Target, a bacterial thioesterase: MEVRDHELDRFGVVNNAVYQNYLEHARHAFLAYREISLSKLLEGNYRPVVTRTELDYVLPLQSGDLFSVQVWLCRITRIKFHFFQQIQKVPLMQTTTRAQVIGTFLGPNNRPVIPDGMKSLLTLENSENA

Starting minibinder, 76 residues: QSFDKAAAFKKFDEVEKYLVEKYGVPKSQVRRVNRMILSTGEDLLNSGRMSAELVLPFIDFNLSSFVKAVEKYMNQ

In silico complex, binder last:
């Protein structure tokens, strides 16, 4: 990924809110990589909802920086998912950001649910941590 | 709690060969990245924060993302 000029604040560094967009884009890219269409989930009235984000800003991203975003789906409850993500500058892979992202999906009845198409990606701990 | 480490190392070797031969990326740099991705996955697994069956798929995805970012850097 690459930092764009319109993503910069008046001081020439990436706006804090834009980091959320980078993290979200990477999660969607992972779903697509695993052949899970977010567009089809939305058509079926499944919506991802982030309920908590924790960000550690280690180094700033600046104009023209190229970076990669790591995605790690961590342990979850029956209806919540946790991601760990990191953003690194290329080519030296200097860490700029660490993040934990917690969320759920709201199904057609507006209730928390894990879509069936995602069960193979998420750990369901039915008997231990429901 | 374990994942298929042999499969992960096979992927690491493929990525190293590709980036070194095609783009001249220093071996030490590719190996540092491979170790960082591996250690991140292992730390999450060993702390009970990640299920073993998920580690290899996410290593594969994160390596793919790294390769794409290097390709973009080298093609500018």
């Amino acid at each position: 990924m690459e930092v764009r000029d319109h993503e910069l604040d008046r001081f020439g560094v990436v706006n804090n809110a834009v980091y959320q967009n980078y993290l979200e884009h990477a999660r969607h890219a992972f779903l697509a990589y695993r052949e899970i269409s977010l567009s089809k989930l939305l058509e079926g009235n499944y919506r991802p909802v982030v309920t908590r984000t924790e960000l550690d800003y280690v180094l700033p991203l600046q104009s023209g920086d190229l970076f990669s975003v790591q995605v790690w789906l961590c342990r979850i409850t029956r209806i919540k998912f946790h991601f760990f993500q990191q953003i690194q500058k290329v080519p030296l892979m200097q860490t700029t950001t660490r993040a934990q992202v917690i969320g759920t999906f709201l199904g057609p009845n507006n209730r928390p649910v894990i879509p069936d198409g995602m069960k193979s990606l998420l750990t369901l701990e039915n008997s231990e941590n429901a | 709690q374990s994942f298929d480490k042999a499969a992960a190392f096979k992927k690491f070797d493929e990525v190293e060969k590709y980036l070194v031969e095609k783009y001249g990326v220093p071996k030490s740099q590719v190996r540092r990245v491979n170790r960082m991705i591996l250690s991140t996955g292992e730390d999450l697994l060993n702390s009970g924060r990640m299920s073993a069956e998920l580690v290899l798929p996410f290593i594969d995805f994160n390596l793919s993302s790294f390769v794409k970012a290097v390709e973009k850097y080298m093609n500018q």

The site is a stretch of the target's β-strands, bordered by helices and loops. Target Trp72 lies at its center, where the binder's second and third helices converge. Nearby, target Ala29, Phe30, Tyr33 and Val71 form a largely hydrophobic patch. The loop joining the two binder helices runs beside target Cys74 and Arg75, while their far ends reach target Leu66, Pro91 and Met93.

All structures and binding outcomes here are computed predictions rather than measurements. Every change is made in the binder, and each mutant is compared with the reference, the best design up to that point.

## Mutant 1: positions 49, 59 and 66

Does changing arginine 49 to glutamine, isoleucine 59 to proline and phenylalanine 66 to asparagine make the complex less stable? Yes, it is predicted to be far less stable.

In the reference, binder Arg49 shares a backbone hydrogen bond with target Arg75, while Ile59 and Phe66 in the binder's third helix rest on target Trp72 and Met93. The mutant cannot be placed reliably on the target. Proline may disrupt the helix and asparagine offers less nonpolar surface, but their effects cannot be separated.

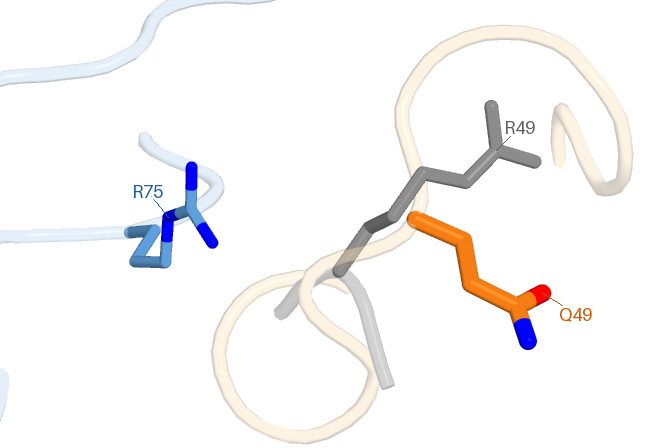
Arginine 49 to glutamine beside target Arg75, with the old side chain in gray, the new one in orange and the target in blue. Throughout, dashed lines are the polar contacts of just the one model drawn; the discussion ignores those that don't recur across predictions.

## Mutant 2: positions 60, 62 and 76

How does binding respond to changing aspartate 60 to glycine, asparagine 62 to tyrosine and glutamine 76 to tryptophan? Predicted binding is greatly reduced.

In the reference, binder Asp60 hydrogen-bonds to target Tyr33, binder Asn62 bonds to the backbone of target Val71, and the binder's terminal Gln76 touches target Leu66. No dependable arrangement emerges for the mutant. Glycine cannot supply a side-chain bond, and tyrosine is probably too long to take over asparagine's role.

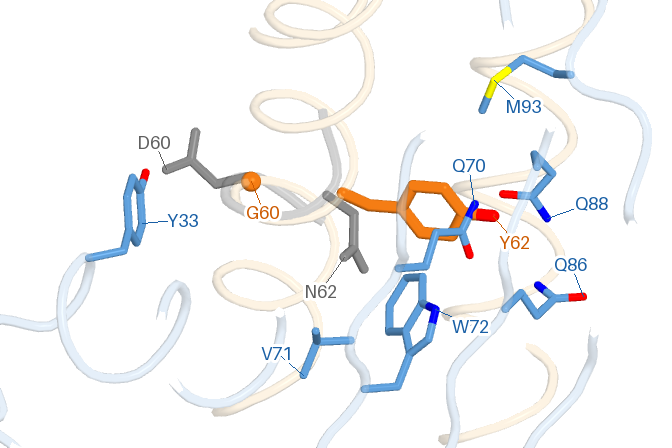
Asparagine 62 to tyrosine and aspartate 60 to glycine, overlaid on the reference pose near target Tyr33, Gln70, Val71 and Trp72.

## Mutant 3: positions 36, 37 and 54

Is it good or bad for binding to change methionine 36 to isoleucine, isoleucine 37 to leucine and leucine 54 to phenylalanine? Bad, according to the prediction.

Binder Ile36 only grazes target Gln88, which methionine packs against, although binder Leu37 keeps target Trp72 and adds Gln70. Binder residue 54 shifts from target Leu121 to Leu122, and the binder's loop loses its hydrogen bonds to target Arg75 and Thr123. All three positions stay hydrophobic, so shape is the likely problem.

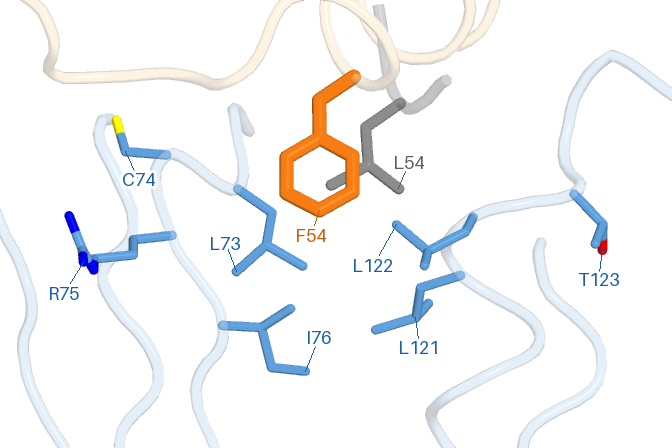
Leucine 54 to phenylalanine near target Leu73, Leu121, Leu122 and Thr123.

## Mutant 4: positions 62, 66 and 70

What happens to binding on changing asparagine 62 to tryptophan, phenylalanine 66 to isoleucine and valine 70 to phenylalanine? Modelled binding becomes much weaker.

In the reference, binder Asn62 fits against target Gln70 and Trp72 while bonding to the strand's backbone. Farther along the third helix, binder Phe66 meets target Met93 and binder Val70 skims target Val90. The mutant yields no trustworthy complex. As in mutant 2, a large ring replaces Asn62, which makes that change a suspect without proving it responsible.

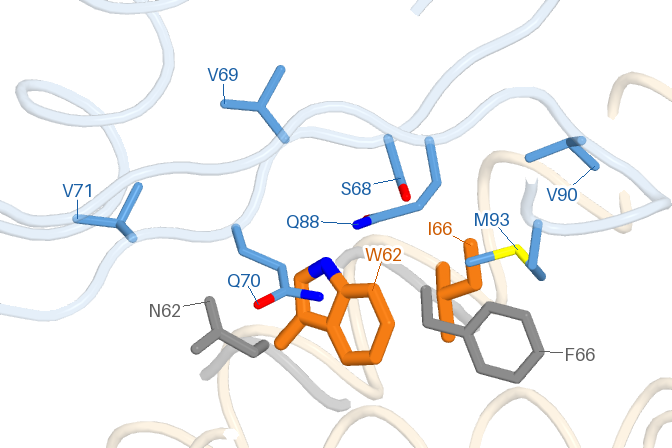
Asparagine 62 to tryptophan and phenylalanine 66 to isoleucine near target Gln70, Val71 and Met93.

## Mutant 5: position 41

Would you expect changing glycine 41 to phenylalanine to help the binder engage the target? No, it is predicted to hinder engagement.

Gly41, in the binder's second helix, hardly reaches target Trp72, whereas the new ring packs against it. Binder Val70 also gains contact with target Val90. However, binder Ile59 loses target Trp72, and binder Gly48 and Ser51 lose their hydrogen bonds. The ring seems to win its contact by displacing others.

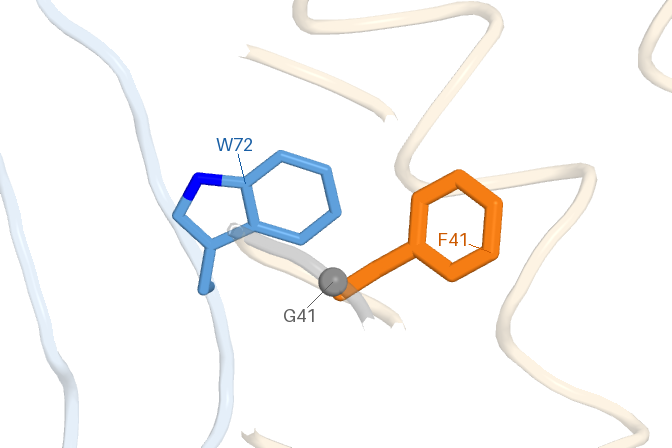
Glycine 41 to phenylalanine beside target Trp72.

## Mutant 6: positions 37, 48 and 61

Is the association less stable after changing isoleucine 37 to alanine, glycine 48 to serine and phenylalanine 61 to histidine? Yes, its computed stability falls sharply.

In the reference, binder Ile37 leans on target Trp72, the backbone of binder Gly48 bonds to target Arg75, and binder Phe61 occupies the hydrophobic patch. The mutant's placement is uncertain. Trimming residue 37 and putting a polar ring in the patch could both contribute, as could restricting the loop's flexibility.

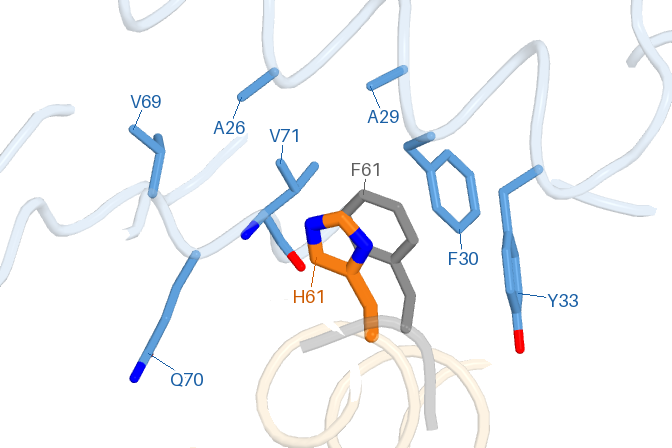
Phenylalanine 61 to histidine, overlaid on the reference pose among target Ala29, Phe30, Tyr33 and Val71.

## Mutant 7: position 61

How would you sum up the effect of changing phenylalanine 61 to isoleucine? Predicted binding is severely reduced.

Binder Phe61 projects from the third helix onto target Ala29, Phe30, Tyr33 and Val71, and this change alone leaves no convincing bound structure. Hydrophobicity is apparently not enough here. A shorter, branched side chain probably cannot cover the surface that the flat ring does.

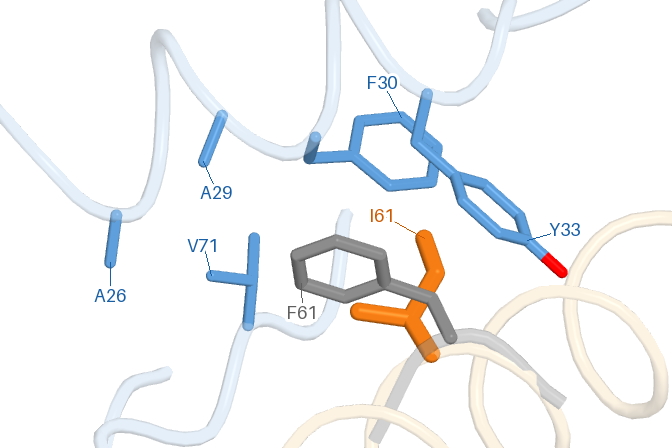
Phenylalanine 61 to isoleucine, overlaid on the reference pose among target Ala26, Ala29, Phe30, Tyr33 and Val71.

## Mutant 8: position 40

Is changing threonine 40 to leucine good or bad for binding? It is predicted to be very bad.

Thr40, in the binder's second helix, nestles against target Trp72 and Phe84. With leucine, the binder has no well-defined position on the target. Leucine often suits aromatic neighbors, so the likely explanation is a lack of room, although threonine's hydroxyl may also matter.

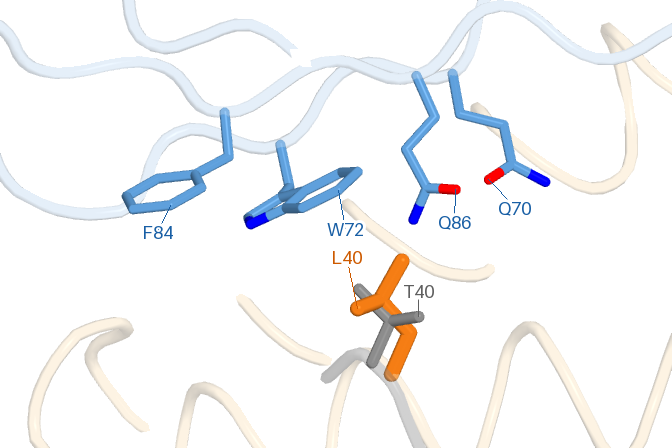
Threonine 40 to leucine near target Gln70, Trp72, Phe84 and Gln86.

## Mutant 9: position 66

What consequence does changing phenylalanine 66 to tyrosine have for binding? Predicted binding becomes stronger, and this mutant is the new reference.

Either ring lies against target Met93, while binder Gly48 and Ser51 lose their hydrogen bonds to target Arg75 and Thr123. The contacts therefore do not explain the gain. Tyrosine keeps the aromatic packing, and its hydroxyl may suit a partly exposed position.

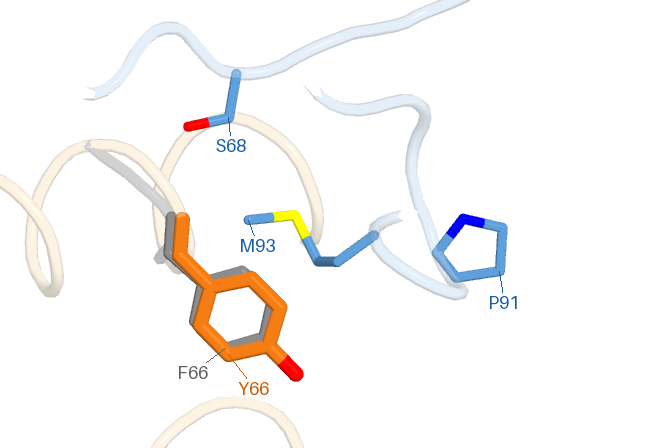
Phenylalanine 66 to tyrosine near target Ser68, Pro91 and Met93.

## Mutant 10: position 72

Should changing lysine 72 to leucine help the binder engage the target? No, modelled engagement seems unaffected, so the reference keeps lysine.

Near the end of the third helix, binder Lys72 forms a salt bridge with target Glu2 and touches target Leu66. Leucine retains only the second contact. The salt bridge appears to add little, as is common where water competes for the charges.

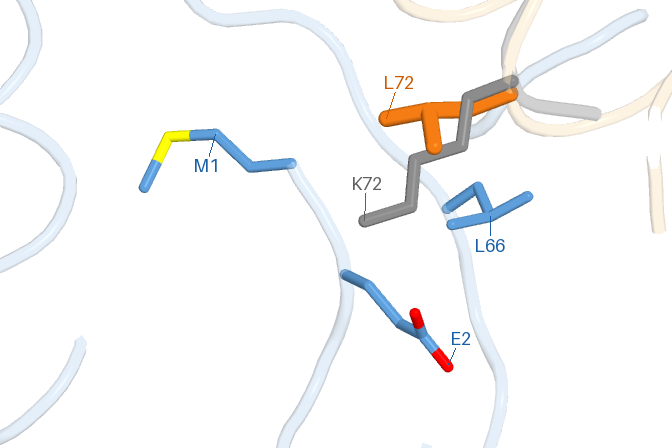
Lysine 72 to leucine near target Met1, Glu2 and Leu66.

## Mutant 11: positions 58, 64 and 70

Does changing phenylalanine 58 to alanine, serine 64 to lysine and valine 70 to isoleucine destabilize the association? No, it is predicted to become more stable. All three changes join Tyr66 in the reference.

Binder Phe58 touches target Phe30, Val71, Trp72 and Leu73, of which alanine keeps only Trp72. Meanwhile, binder Ser51 gains a backbone hydrogen bond with target Cys74, and binder Met50 packs against the same residue. Binder Ile70 now reaches target Pro91 and binder Lys64 brushes target Tyr33, though binder Arg32 loses its bond to target Leu92. Removing the ring may let the loop settle against the strand, but no single change can be given the credit.

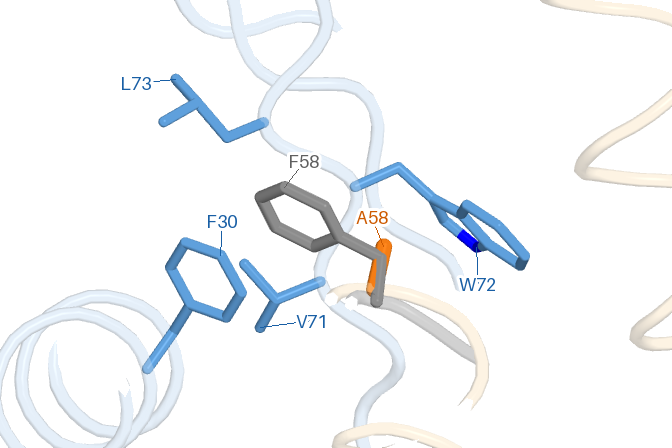
Phenylalanine 58 to alanine near target Phe30, Val71, Trp72 and Leu73.

## Mutant 12: positions 36, 49 and 58

What is the net effect of changing methionine 36 to serine, arginine 49 to glutamate and alanine 58 to tryptophan? Computed binding is reduced.

Binder Trp58 spreads over target Phe30, Arg34, Trp72 and Leu73, bonding to the last one's backbone, and binder Glu49 gains a backbone bond with target Arg75. Against that, binder Ser36 gives up methionine's contacts with target Gln88 and Met93, and the bond from binder Ser51 to target Cys74 disappears. These losses may outweigh the added contacts.

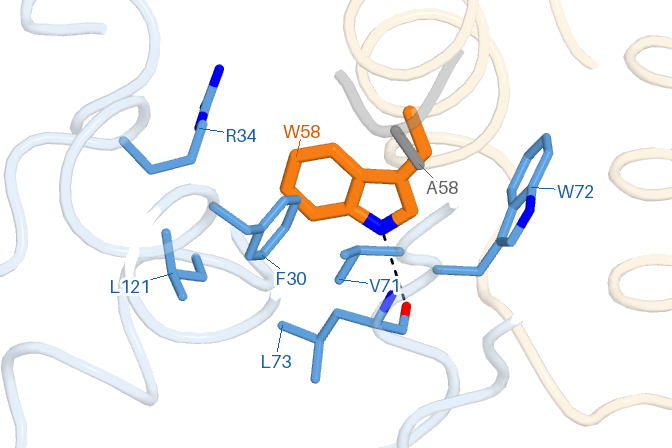
Alanine 58 to tryptophan near target Phe30, Arg34, Trp72 and Leu73.

## Mutant 13: positions 40, 51 and 61

Good or bad for binding: threonine 40 to serine, serine 51 to valine and phenylalanine 61 to methionine? Very bad, by prediction.

No reliable complex results. Serine removes a methyl group beside target Trp72 and Phe84, valine may strain the loop where it bonds to target Cys74, and methionine takes the ring out of the hydrophobic patch. Mutants 7 and 8 suggest that binder positions 61 and 40 are both sensitive, but their shares here are unknown.

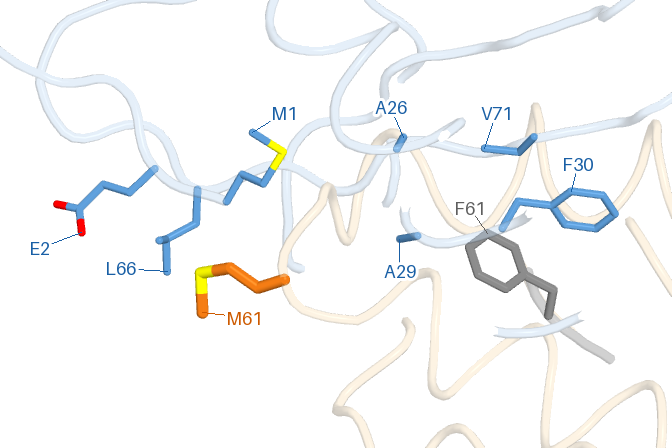
Phenylalanine 61 to methionine, overlaid on the reference pose with target Ala26, Ala29, Phe30 and Val71.

## Mutant 14: position 50

What does changing methionine 50 to isoleucine do to binding? Predicted binding is essentially unchanged, and methionine stays.

In the binder's loop, Met50 contacts target Trp72 and Cys74, whereas isoleucine contacts target Leu73 and Cys74. Binder Leu54 and Asn62 each lose some packing. Either hydrophobic side chain seems able to cover this stretch of strand.

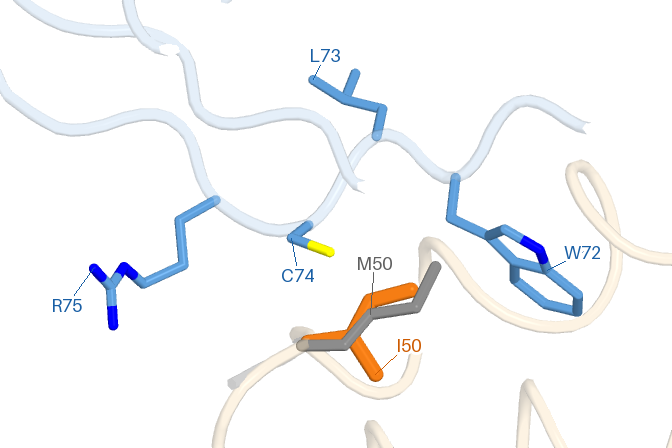
Methionine 50 to isoleucine along target Trp72, Leu73, Cys74 and Arg75.

## Mutant 15: positions 58, 65 and 76

Would changing alanine 58 to phenylalanine, serine 65 to glutamine and glutamine 76 to valine help engagement? No, it is expected to hinder it.

The restored ring regains target Phe30, Val71 and Leu73, while binder positions 65 and 76 have little target contact before or after. As with tryptophan at 58, binder Ser51 loses its bond to target Cys74 and binder Glu53 leaves target Leu122. The repetition suggests that bulk at 58 disturbs the fit around the loop, although neither mutant tests it alone.

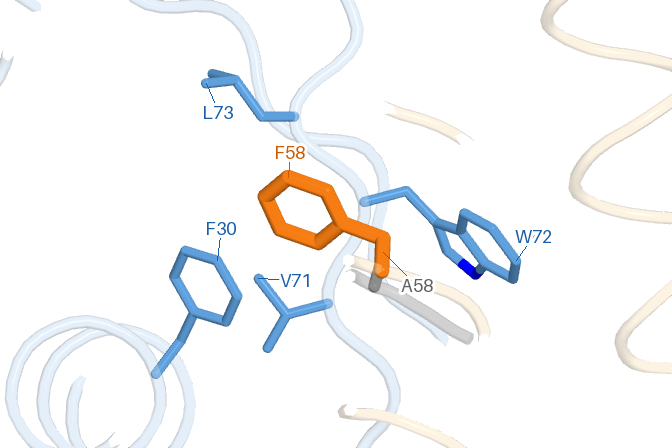
Alanine 58 to phenylalanine near target Phe30, Val71, Trp72 and Leu73.

## Mutant 16: position 37

Does changing isoleucine 37 to leucine make the complex less stable? No, modelled stability is about the same, and the reference stands.

Binder Ile37 sits against target Trp72, while leucine makes only glancing contact with target Gln70 and Trp72. Binder Met36 and Asn62 also shed some packing. Close contact from this part of the second helix appears dispensable.

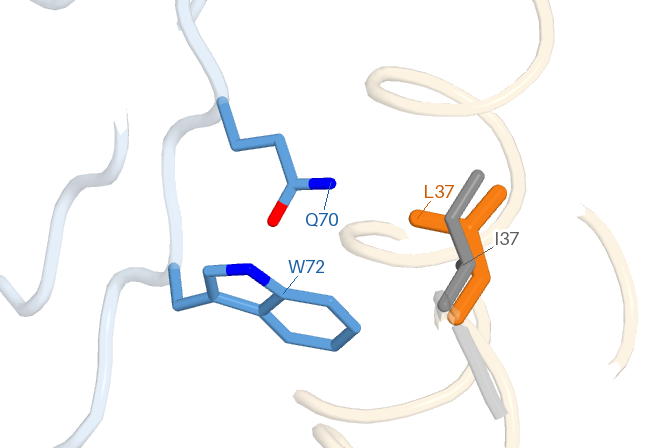
Isoleucine 37 to leucine beside target Gln70 and Trp72.

## Mutant 17: positions 37, 49 and 50

How does binding fare on changing isoleucine 37 to methionine, arginine 49 to leucine and methionine 50 to isoleucine? It is predicted to be about the same, so none is carried forward.

Binder residue 37 trades target Trp72 for Gln70, binder residue 49 stays in light contact with target Cys74 and Arg75, and binder Ile50 again meets target Leu73 and Cys74. Binder Pro57 loses its backbone bond to target Tyr33, while binder Ile70 gains target Val90. These shifts may be minor or may cancel out.

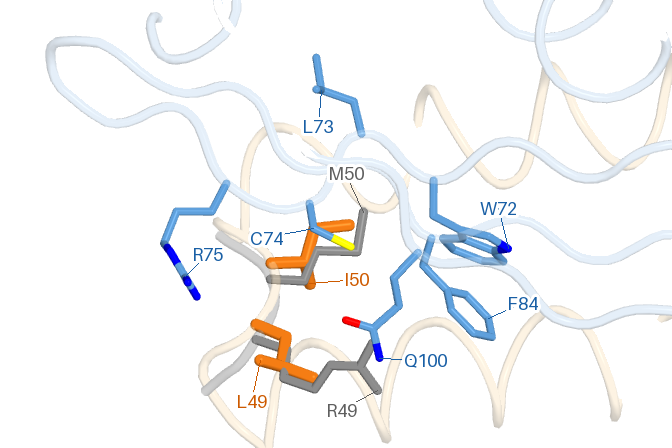
Methionine 50 to isoleucine and arginine 49 to leucine near target Trp72, Leu73, Cys74 and Arg75.

## Mutant 18: position 36

Is changing methionine 36 to glutamate good or bad for binding? Neither, as computed, and the reference keeps methionine.

Binder Met36 lies against target Gln88 and Met93. Glutamate instead hydrogen-bonds to target Gln70, Gln86 and Gln88, and binder Arg32 regains its bond to the backbone of target Leu92. The new bonds probably just repay the lost packing and the cost of drawing a charge out of water.

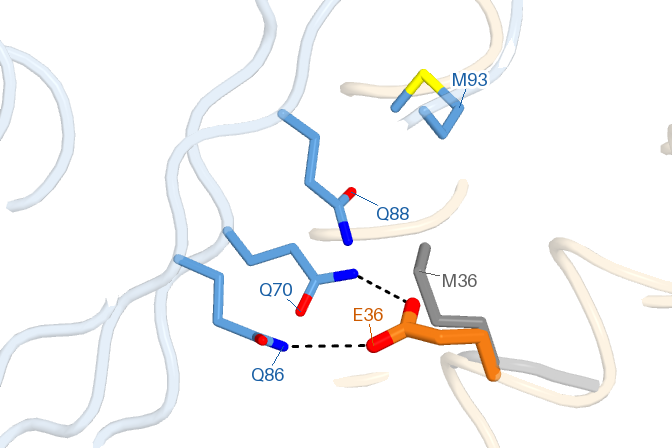
Methionine 36 to glutamate near target Gln70, Gln86, Gln88 and Met93.

## What the target wants

The best design overall is mutant 11: QSFDKAAAFKKFDEVEKYLVEKYGVPKSQVRRVNRMILSTGEDLLNSGRMSAELVLPAIDFNLKSYVKAIEKYMNQ

It carries phenylalanine 58 to alanine, serine 64 to lysine, phenylalanine 66 to tyrosine and valine 70 to isoleucine. It is predicted to bind far better than the starting design, with a confidently modelled interface.

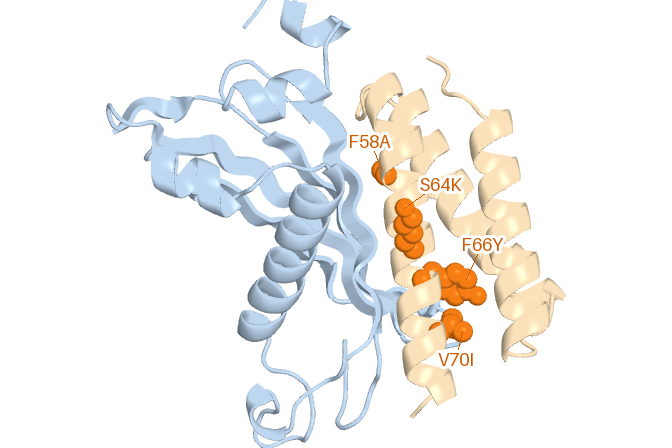
The final complex, with the target in pale blue, the binder in pale orange and side chains that differ from the start as orange spheres.

The predictions favor a binder anchored by Phe61 in the target's hydrophobic patch and by a compact Thr40 against target Trp72 and Phe84. They prefer tyrosine to phenylalanine at binder position 66, beside target Met93. Single changes support each of these points.

Combined changes give less direct support for keeping binder Asp60 and Asn62 as hydrogen-bond partners for target Tyr33 and Val71. They also point to a small residue at binder position 58, a loop whose backbone pairs with target Cys74, and binder Ile70 against target Pro91.

There is more latitude elsewhere in the binder. Positions 37 and 50 accept other hydrophobic side chains of similar size, 36 takes methionine or glutamate, and 72 can do without its salt bridge. The predictions argue against removing the ring at 61 or adding bulk at 40 or 41, and more tentatively against large rings at 58 or 62 and proline at 59. Around target Trp72, they favor side chains that fit the available space over larger ones that add contacts at their neighbors' expense.